The binder, an antibody Fv, covers a mixed surface on a DUF1840 domain-containing protein from Rhodocyclaceae. Strands near the target's N-terminus offer hydrophobic side chains, and the neighbouring helices set small nonpolar residues among charged ones.

Target sequence: MIVKFQSVATADIITFADVARVLLKILGKEPTARGVIVPEDMTEALARLAALCHKEGESAEAAPDSGVGVEAHELVALSQRVQPFIRMFDRAHLAGKPVTWTAAKDFYED

Starting design: VH: QVQLVQSGAEVKKPGASVKVSCKAFGYTFTRHNIHWVRQAPGQGLEWVGWIDPDDGITNYAQKFQGRVTMTRDTSISTAYMELSRLRSDDTAVYYCARMNDLTFNLPIWGQGTMVTVSS VL: DIQMTQSPSSVSASVGDRVTIACRASESILMNLNWYQQRPGKAPQLLIYAASNLHSGVPSRFSGSGSGTDFTLTINSLQPEDFATYYCQQSHSFSSTFGGGTKLEIK

Folding the sequences together gives this model.
């Protein structure tokens, strides 16, 4: 299932639901078919995503939320998938614009 | 064990259609995209497209748009690729492969299905 | 579509040699590059994902490097089983593409 992230401040980002679910969980959002990340939340969002990308230099046991269902070496590859979202949220935050997402249905883990 | 088992070799005439099957074992079929990749004799790998087995959404390489149809039957954990209006240059081995949906690589491949198109 | 260019198209080498294979993308793909090995008559097998991460069970003589547009696969101390064809694949776009392949032959 495809999940589309949009903001007027940047180009759209499209990803698969498994990546989007992990991303939204890190951001404290539910993997609903639609939602929004408001500019007021983006400082915290960026801090959480940056913490994920810095784990390369630290122990994999300190990985954020082991309940996201990924192994430590998969977290390194996932951090590469997250990089475009960091840029999106940074640009959206500077512009004072929200980021929205849409999917065909809710994408909770079974 | 996680495994993809494909249908047997096929011989077709130009203008016909072929439908290749890919049966999944050892994992939840709806949780992972299935890619199709072909390889003409002595040639490289060519990406054909993928299907999401959960909702049936597809993405095809532009070269195959309008001639390829990817479907699935979730009750038997099977993906299908149908290629229509076959030409001699469609002669190839057709592989299905399961994606890792977090990292987008293809760790698991079927054994391949030879499709020969000859007059 | 993102074009993937591999070089060389073939290489001859001896057991024990060090071989480097290059892959170039037409636009930045960050580190979203995978490497596959295909032995004659067999399906491809994943070697490396995310440019530099070895897939489970892959010998440490294989390594990958690069980011952006330029990537390399290196095989140190070639073994008889390493004579195969190697493909890069970008997984940055939903419409994936493979490189043209590099055939590694016995000298």

Binder residues carry H: for the heavy chain or L: for the light chain, numbered sequentially along each. Residues without a prefix belong to the target. Every structure and binding outcome here is computed rather than measured. Each variant is made from, and compared with, the best design so far, called the working design.

If the starting design is edited by L:N53I + L:F94Q, it is predicted to bind far less strongly. L:N53 only grazes V76, whereas L:F94, in CDR-L3, covers the strand residues I2, I14, T15 and F16. The variant cannot be placed reliably on the target. Polar glutamine may suit that hydrophobic patch poorly, but the effects of the two edits cannot be separated.

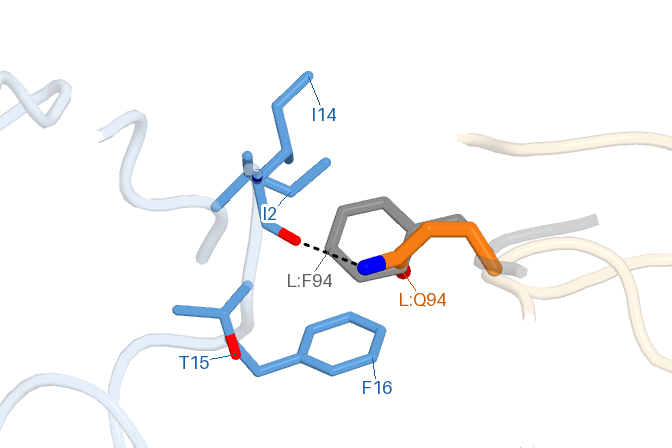
L:F94Q beside I2, I14, T15 and F16, with the old side chain gray, the new one orange and target residues blue. Each close-up shows one of several predicted models, with close polar atoms joined by dashes; a bond that most other predictions lack is treated as absent in the text.

H:L102E + L:F94Y seems to diminish predicted affinity sharply, again leaving no dependable binding geometry. H:L102, in CDR-H3, lies against D18, V19 and V70, so glutamate would bring a negative charge close to another. Tyrosine adds a hydroxyl at the strand patch. Either edit could be responsible.

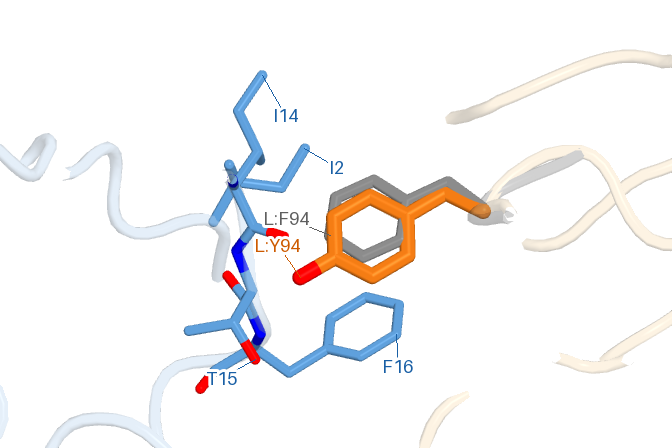
L:F94Y laid onto the working design's pose, near I2, I14, T15 and F16.

L:N53T is classed by prediction as affinity-enhancing. In CDR-L2, threonine brushes H73 as well as V76. Nearby, L:M31 and L:A50 gain packing on V76 and L:L30 reaches Q83, although H:L102 leaves V70. The benefit may come from how the light chain settles against the helix. This edit enters the working design.

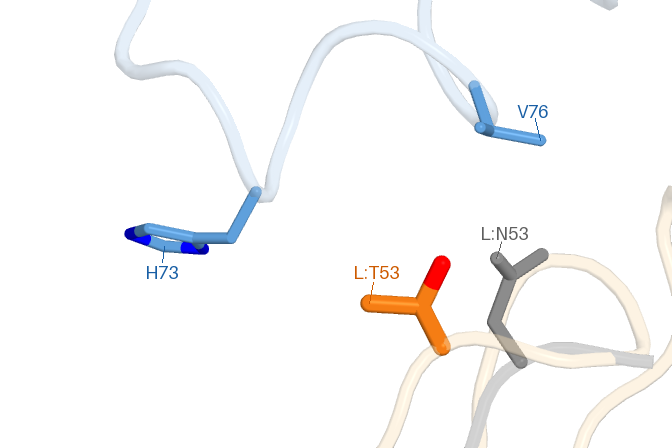
L:N53T beside target H73 and V76.

In the event of H:F104L, affinity is expected to fall steeply. This CDR-H3 phenylalanine touches F16, V19 and R81, bridging strand and helices. Leucine keeps F16 and R81 but loses V19, which suggests that the site needs the reach and flat face of a ring.

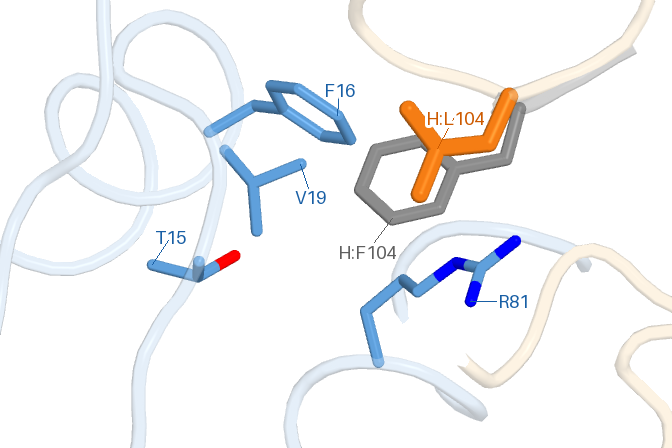
H:F104L among T15, F16, V19 and R81.

If the working design is edited by L:F94L, it is predicted to bind about as strongly. Leucine holds I14 and F16 while giving up I2 and T15, so a smaller hydrophobic side chain appears sufficient here. The working design keeps its phenylalanine.

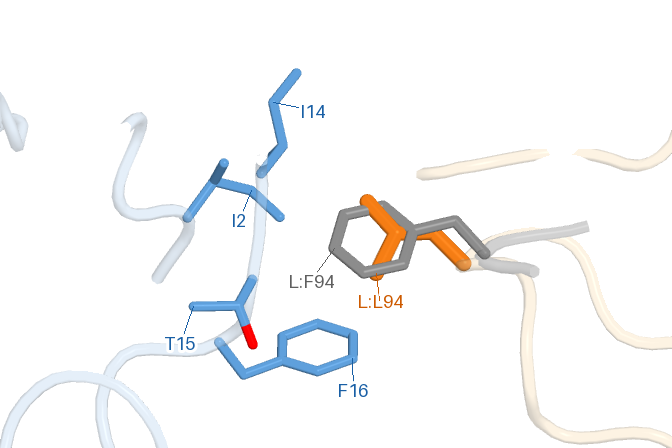
L:F94L beside I2, I14, T15 and F16.

H:D101K seems to leave modelled affinity intact. The CDR-H3 aspartate rests against D18, and lysine keeps that contact while adding a salt bridge. The cost of stripping water from the charges and ordering a flexible side chain may cancel the attraction. The edit is not kept.

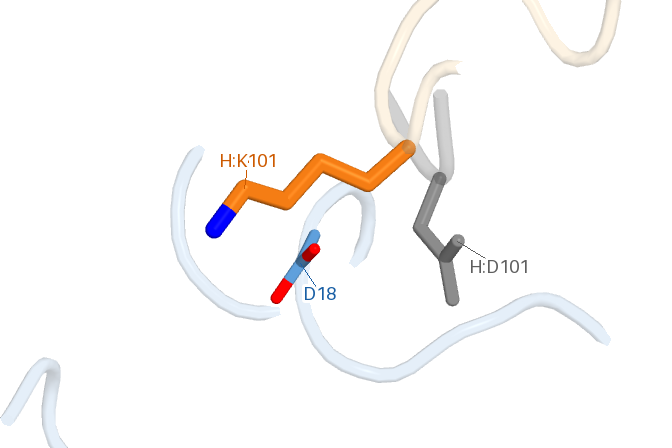
H:D101K beside D18.

For H:N33G, the computed classification is strongly affinity-reducing. The CDR-H1 asparagine only skims M1 and F16, yet with glycine no reliable complex emerges. Such slight contacts do not explain the loss. Removing the side chain altogether may loosen the loop or leave its neighbours unsupported.

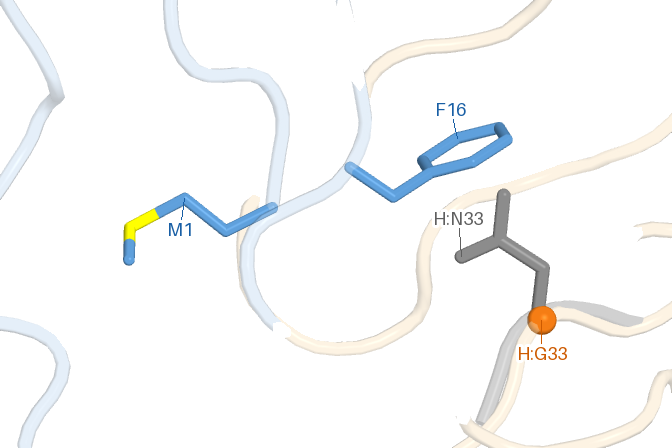
H:N33G laid onto the working design's pose, near M1 and F16.

With L:M31N, predicted affinity decreases. The CDR-L1 methionine lies across V76 and Q80 and makes a backbone hydrogen bond to Q80. Asparagine retains only the packing on Q80, and L:Y49 loses its contacts with target H73 and A77. A short polar side chain probably covers this helix face less well.

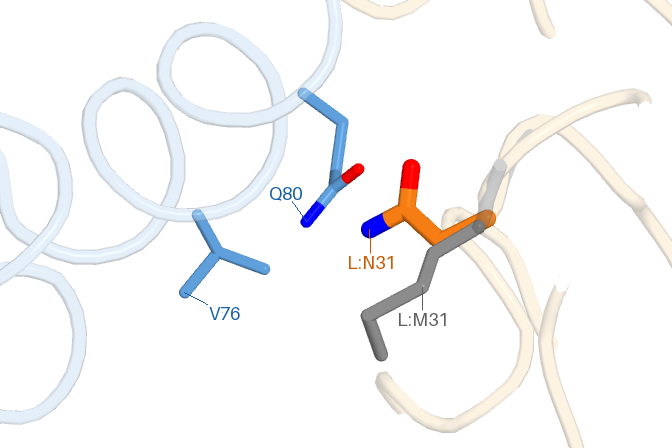
L:M31N beside V76 and Q80.

If the binder is edited by L:S91I, it is expected to bind less strongly. This CDR-L3 serine hydrogen-bonds to R81 through both backbone and side chain. Isoleucine preserves only the backbone bond, so the small hydroxyl appears to be a better partner for the arginine than added hydrocarbon.

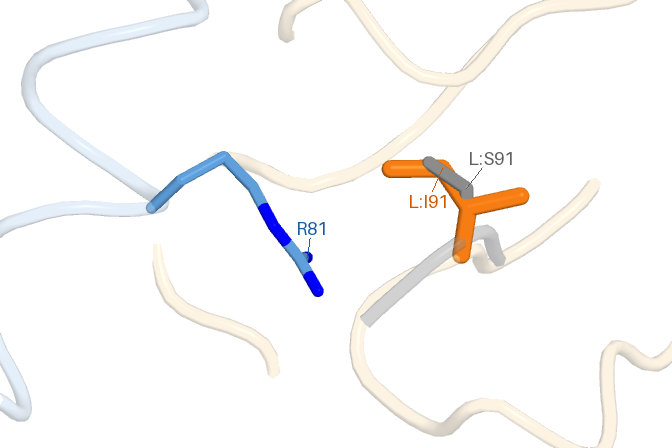
L:S91I beside R81.

H:D101Y seems to diminish computed affinity. Tyrosine still touches D18, but its neighbours rearrange: H:L102 trades D18 and V19 for target L78 and a backbone hydrogen bond to R81, and H:T103 leaves E74. Since lysine is tolerated here, the rigid bulk of the ring may be what disturbs the loop.

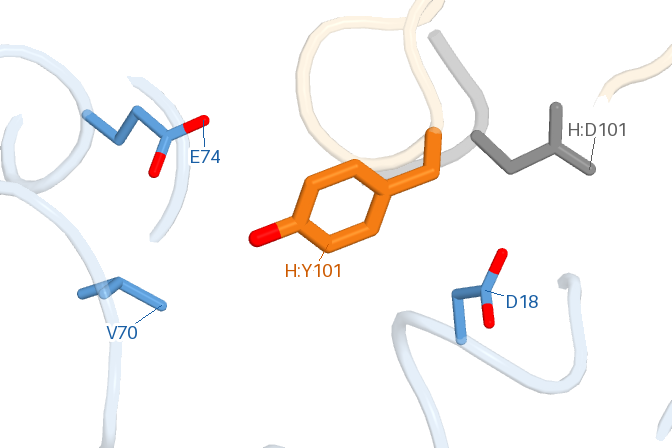
H:D101Y with D18, V70 and E74.

H:R31W is classed as strongly affinity-reducing in the prediction. The CDR-H1 arginine forms a salt bridge with D18, despite lying near the like-charged R21. Tryptophan instead packs against and hydrogen-bonds to D110, while acidic H:D101 comes close to D18. The new contacts apparently cannot replace the lost charge pairing.

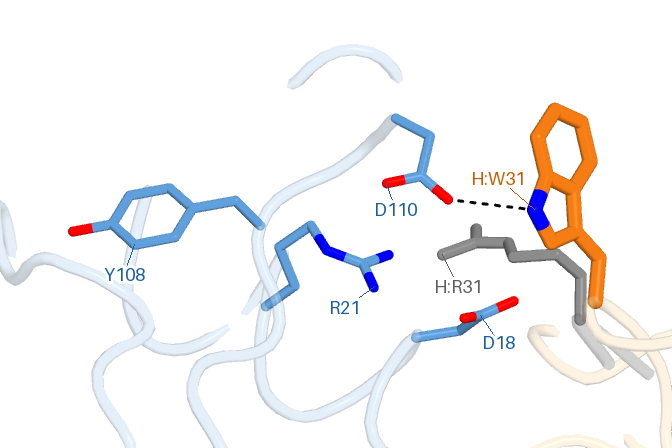
H:R31W with D18, R21, Y108 and D110.

In the event of H:L102P + L:M31F, affinity is predicted to drop greatly. The leucine touches D18, V19 and E74, the methionine touches V76 and Q80, and without them the binder finds no convincing placement. Proline may distort CDR-H3, or phenylalanine may crowd the helix, but neither is tested alone.

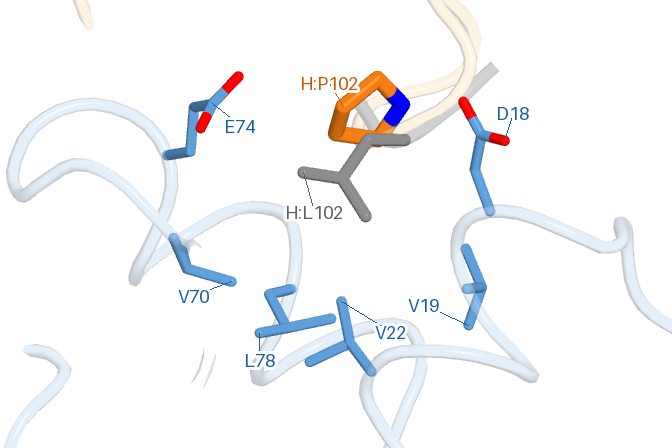
H:L102P laid onto the working design's pose, near target D18, V19, V22, V70, E74 and L78.

If the working design takes L:N32W, it is expected to bind far less strongly. This CDR-L1 asparagine sits directly against R81, and the tryptophan variant has no trustworthy bound structure. There is probably too little room for an indole ring beside the helix.

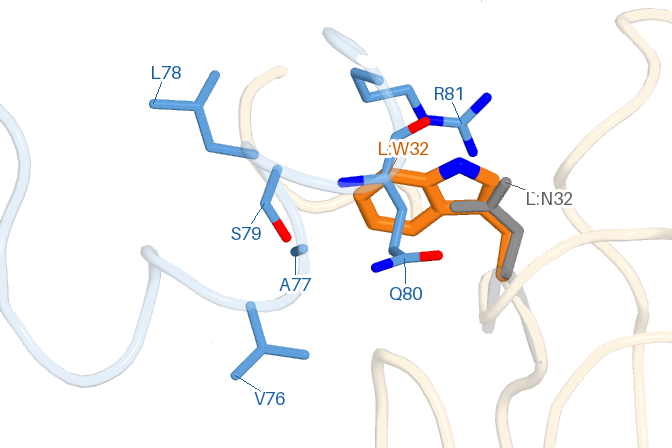
L:N32W laid onto the working design's pose, beside target residues V76 through R81.

H:T103N seems to lower predicted affinity. In CDR-H3, threonine nestles against E74 and A77. Asparagine loses both contacts and gains a backbone hydrogen bond to R81, while L:M31 and L:A50 lose V76. Packing by a beta-branched side chain appears to be worth more here than the new bond.

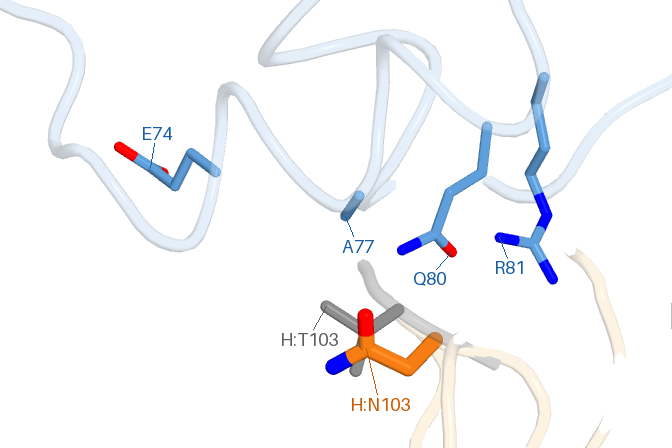
H:T103N with E74, A77, Q80 and R81.

For H:F104D, the computed classification is strongly affinity-reducing. Aspartate stays against R81 and forms a salt bridge with it, but abandons F16 and V19. As with leucine, the link to V19 is broken, and a charge pair seems a poor exchange for the ring's hydrophobic contacts.

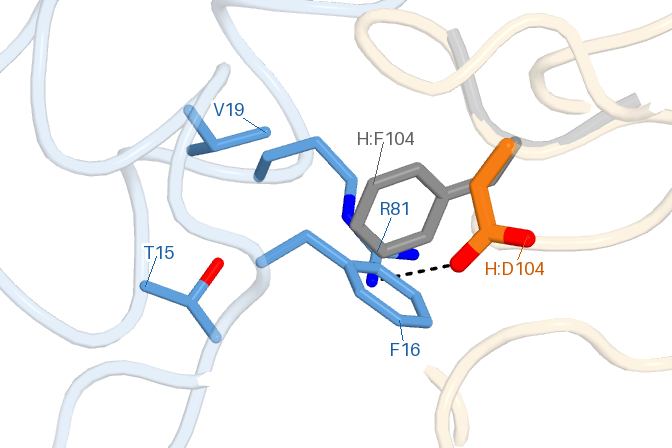
H:F104D among T15, F16, V19 and R81.

In the event of H:N33S + H:T103I, affinity is predicted to increase. Serine just grazes F16, and isoleucine keeps threonine's contacts with E74 and A77 while offering more nonpolar surface. In CDR-H2, H:D52 and H:D54 now press against M1, and H:D55 hydrogen-bonds to the backbone of I2. Meanwhile L:Y49 leaves A77 and L:F94 leaves I2. A closer fit at the target's N-terminus may contribute, though neither edit can be credited alone. Both join the working design.

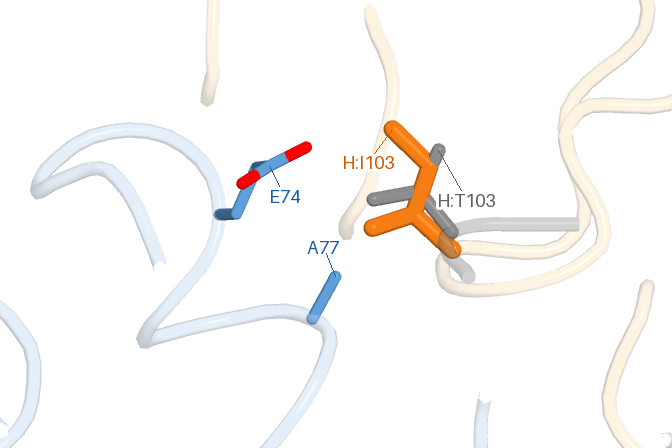
H:T103I beside E74 and A77.

If the working design is edited by H:D101N + H:F104Y, it is expected to bind about as strongly. Asparagine keeps aspartate's contacts with F16 and D18. Tyrosine preserves the ring's packing against F16, V19 and R81 and adds a hydrogen bond to T15, consistent with this site wanting an aromatic side chain. The pair brings no clear gain and is not kept.

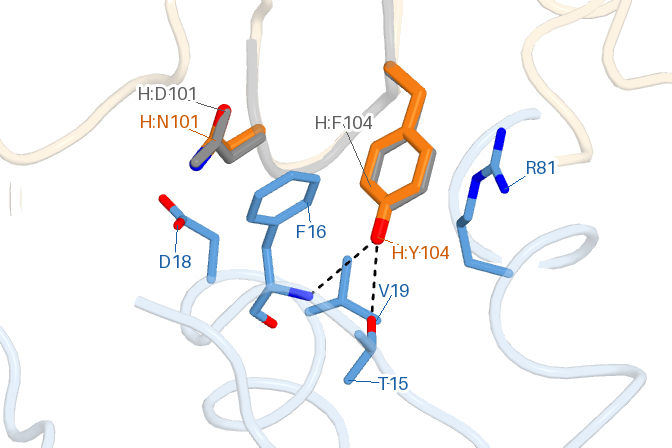
H:D101N + H:F104Y with T15, F16, D18, V19 and R81.

L:F94L, made on the present working design, seems to enhance predicted affinity. Phenylalanine here touches I14, T15 and F16, whereas leucine touches only I14, and L:A50 loses V76. The contacts do not explain the gain. The same edit is neutral without H:N33S + H:T103I, so its value appears to depend on the rest of the interface. It enters the working design.

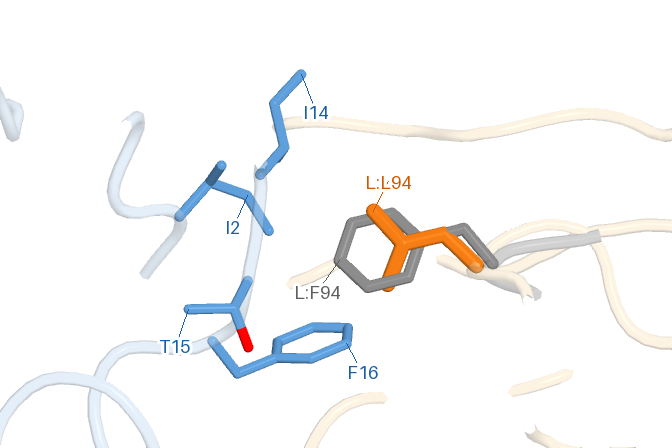
L:F94L beside I2, I14, T15 and F16.

The best design overall carries H:N33S + H:T103I + L:N53T + L:F94L. It is predicted to bind far more strongly than the starting design, and its interface is modelled with confidence.

Final design: VH: QVQLVQSGAEVKKPGASVKVSCKAFGYTFTRHSIHWVRQAPGQGLEWVGWIDPDDGITNYAQKFQGRVTMTRDTSISTAYMELSRLRSDDTAVYYCARMNDLIFNLPIWGQGTMVTVSS VL: DIQMTQSPSSVSASVGDRVTIACRASESILMNLNWYQQRPGKAPQLLIYAASTLHSGVPSRFSGSGSGTDFTLTINSLQPEDFATYYCQQSHSLSSTFGGGTKLEIK

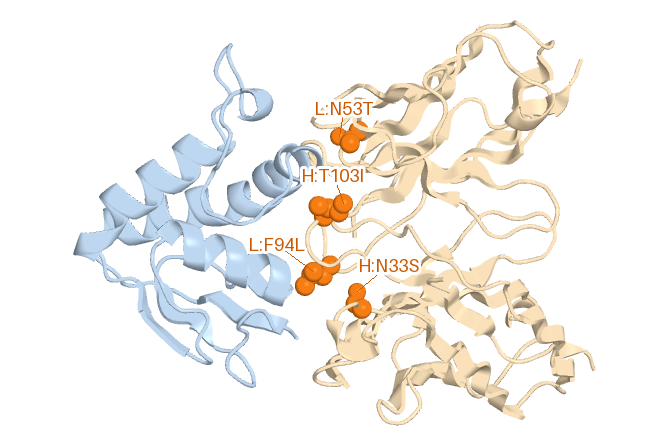
The whole final complex, with the target pale blue, the binder pale orange and the side chains that differ from the start as orange spheres.

The predictions favor a binder that joins the target's strand patch to its helices through a hydrophobic CDR-H3. That means an aromatic ring at H:104 across F16, V19 and R81, and a beta-branched side chain at H:103 against E74 and A77. Leucine at H:102 covers D18, V19 and E74, although its replacements are tested only alongside other edits. On either side, the favored design has leucine at L:94 against I14, methionine at L:31 across V76 and Q80, and threonine at L:53 by the helix. Among polar positions, the predictions favor arginine at H:31 near D18, small hydrogen-bonding residues at L:32 and L:91 around R81, and a small side chain such as serine at H:33. The CDR-H2 aspartates, never edited, hold the target's N-terminus in the model.

The changes to avoid, by these predictions, are loss of the ring at H:104, glycine at H:33, bulky aromatics at H:31, H:101 or L:32, isoleucine at L:91, and asparagine at L:31 or H:103. On this surface, a new salt bridge or hydrogen bond is not expected to repay lost hydrophobic packing.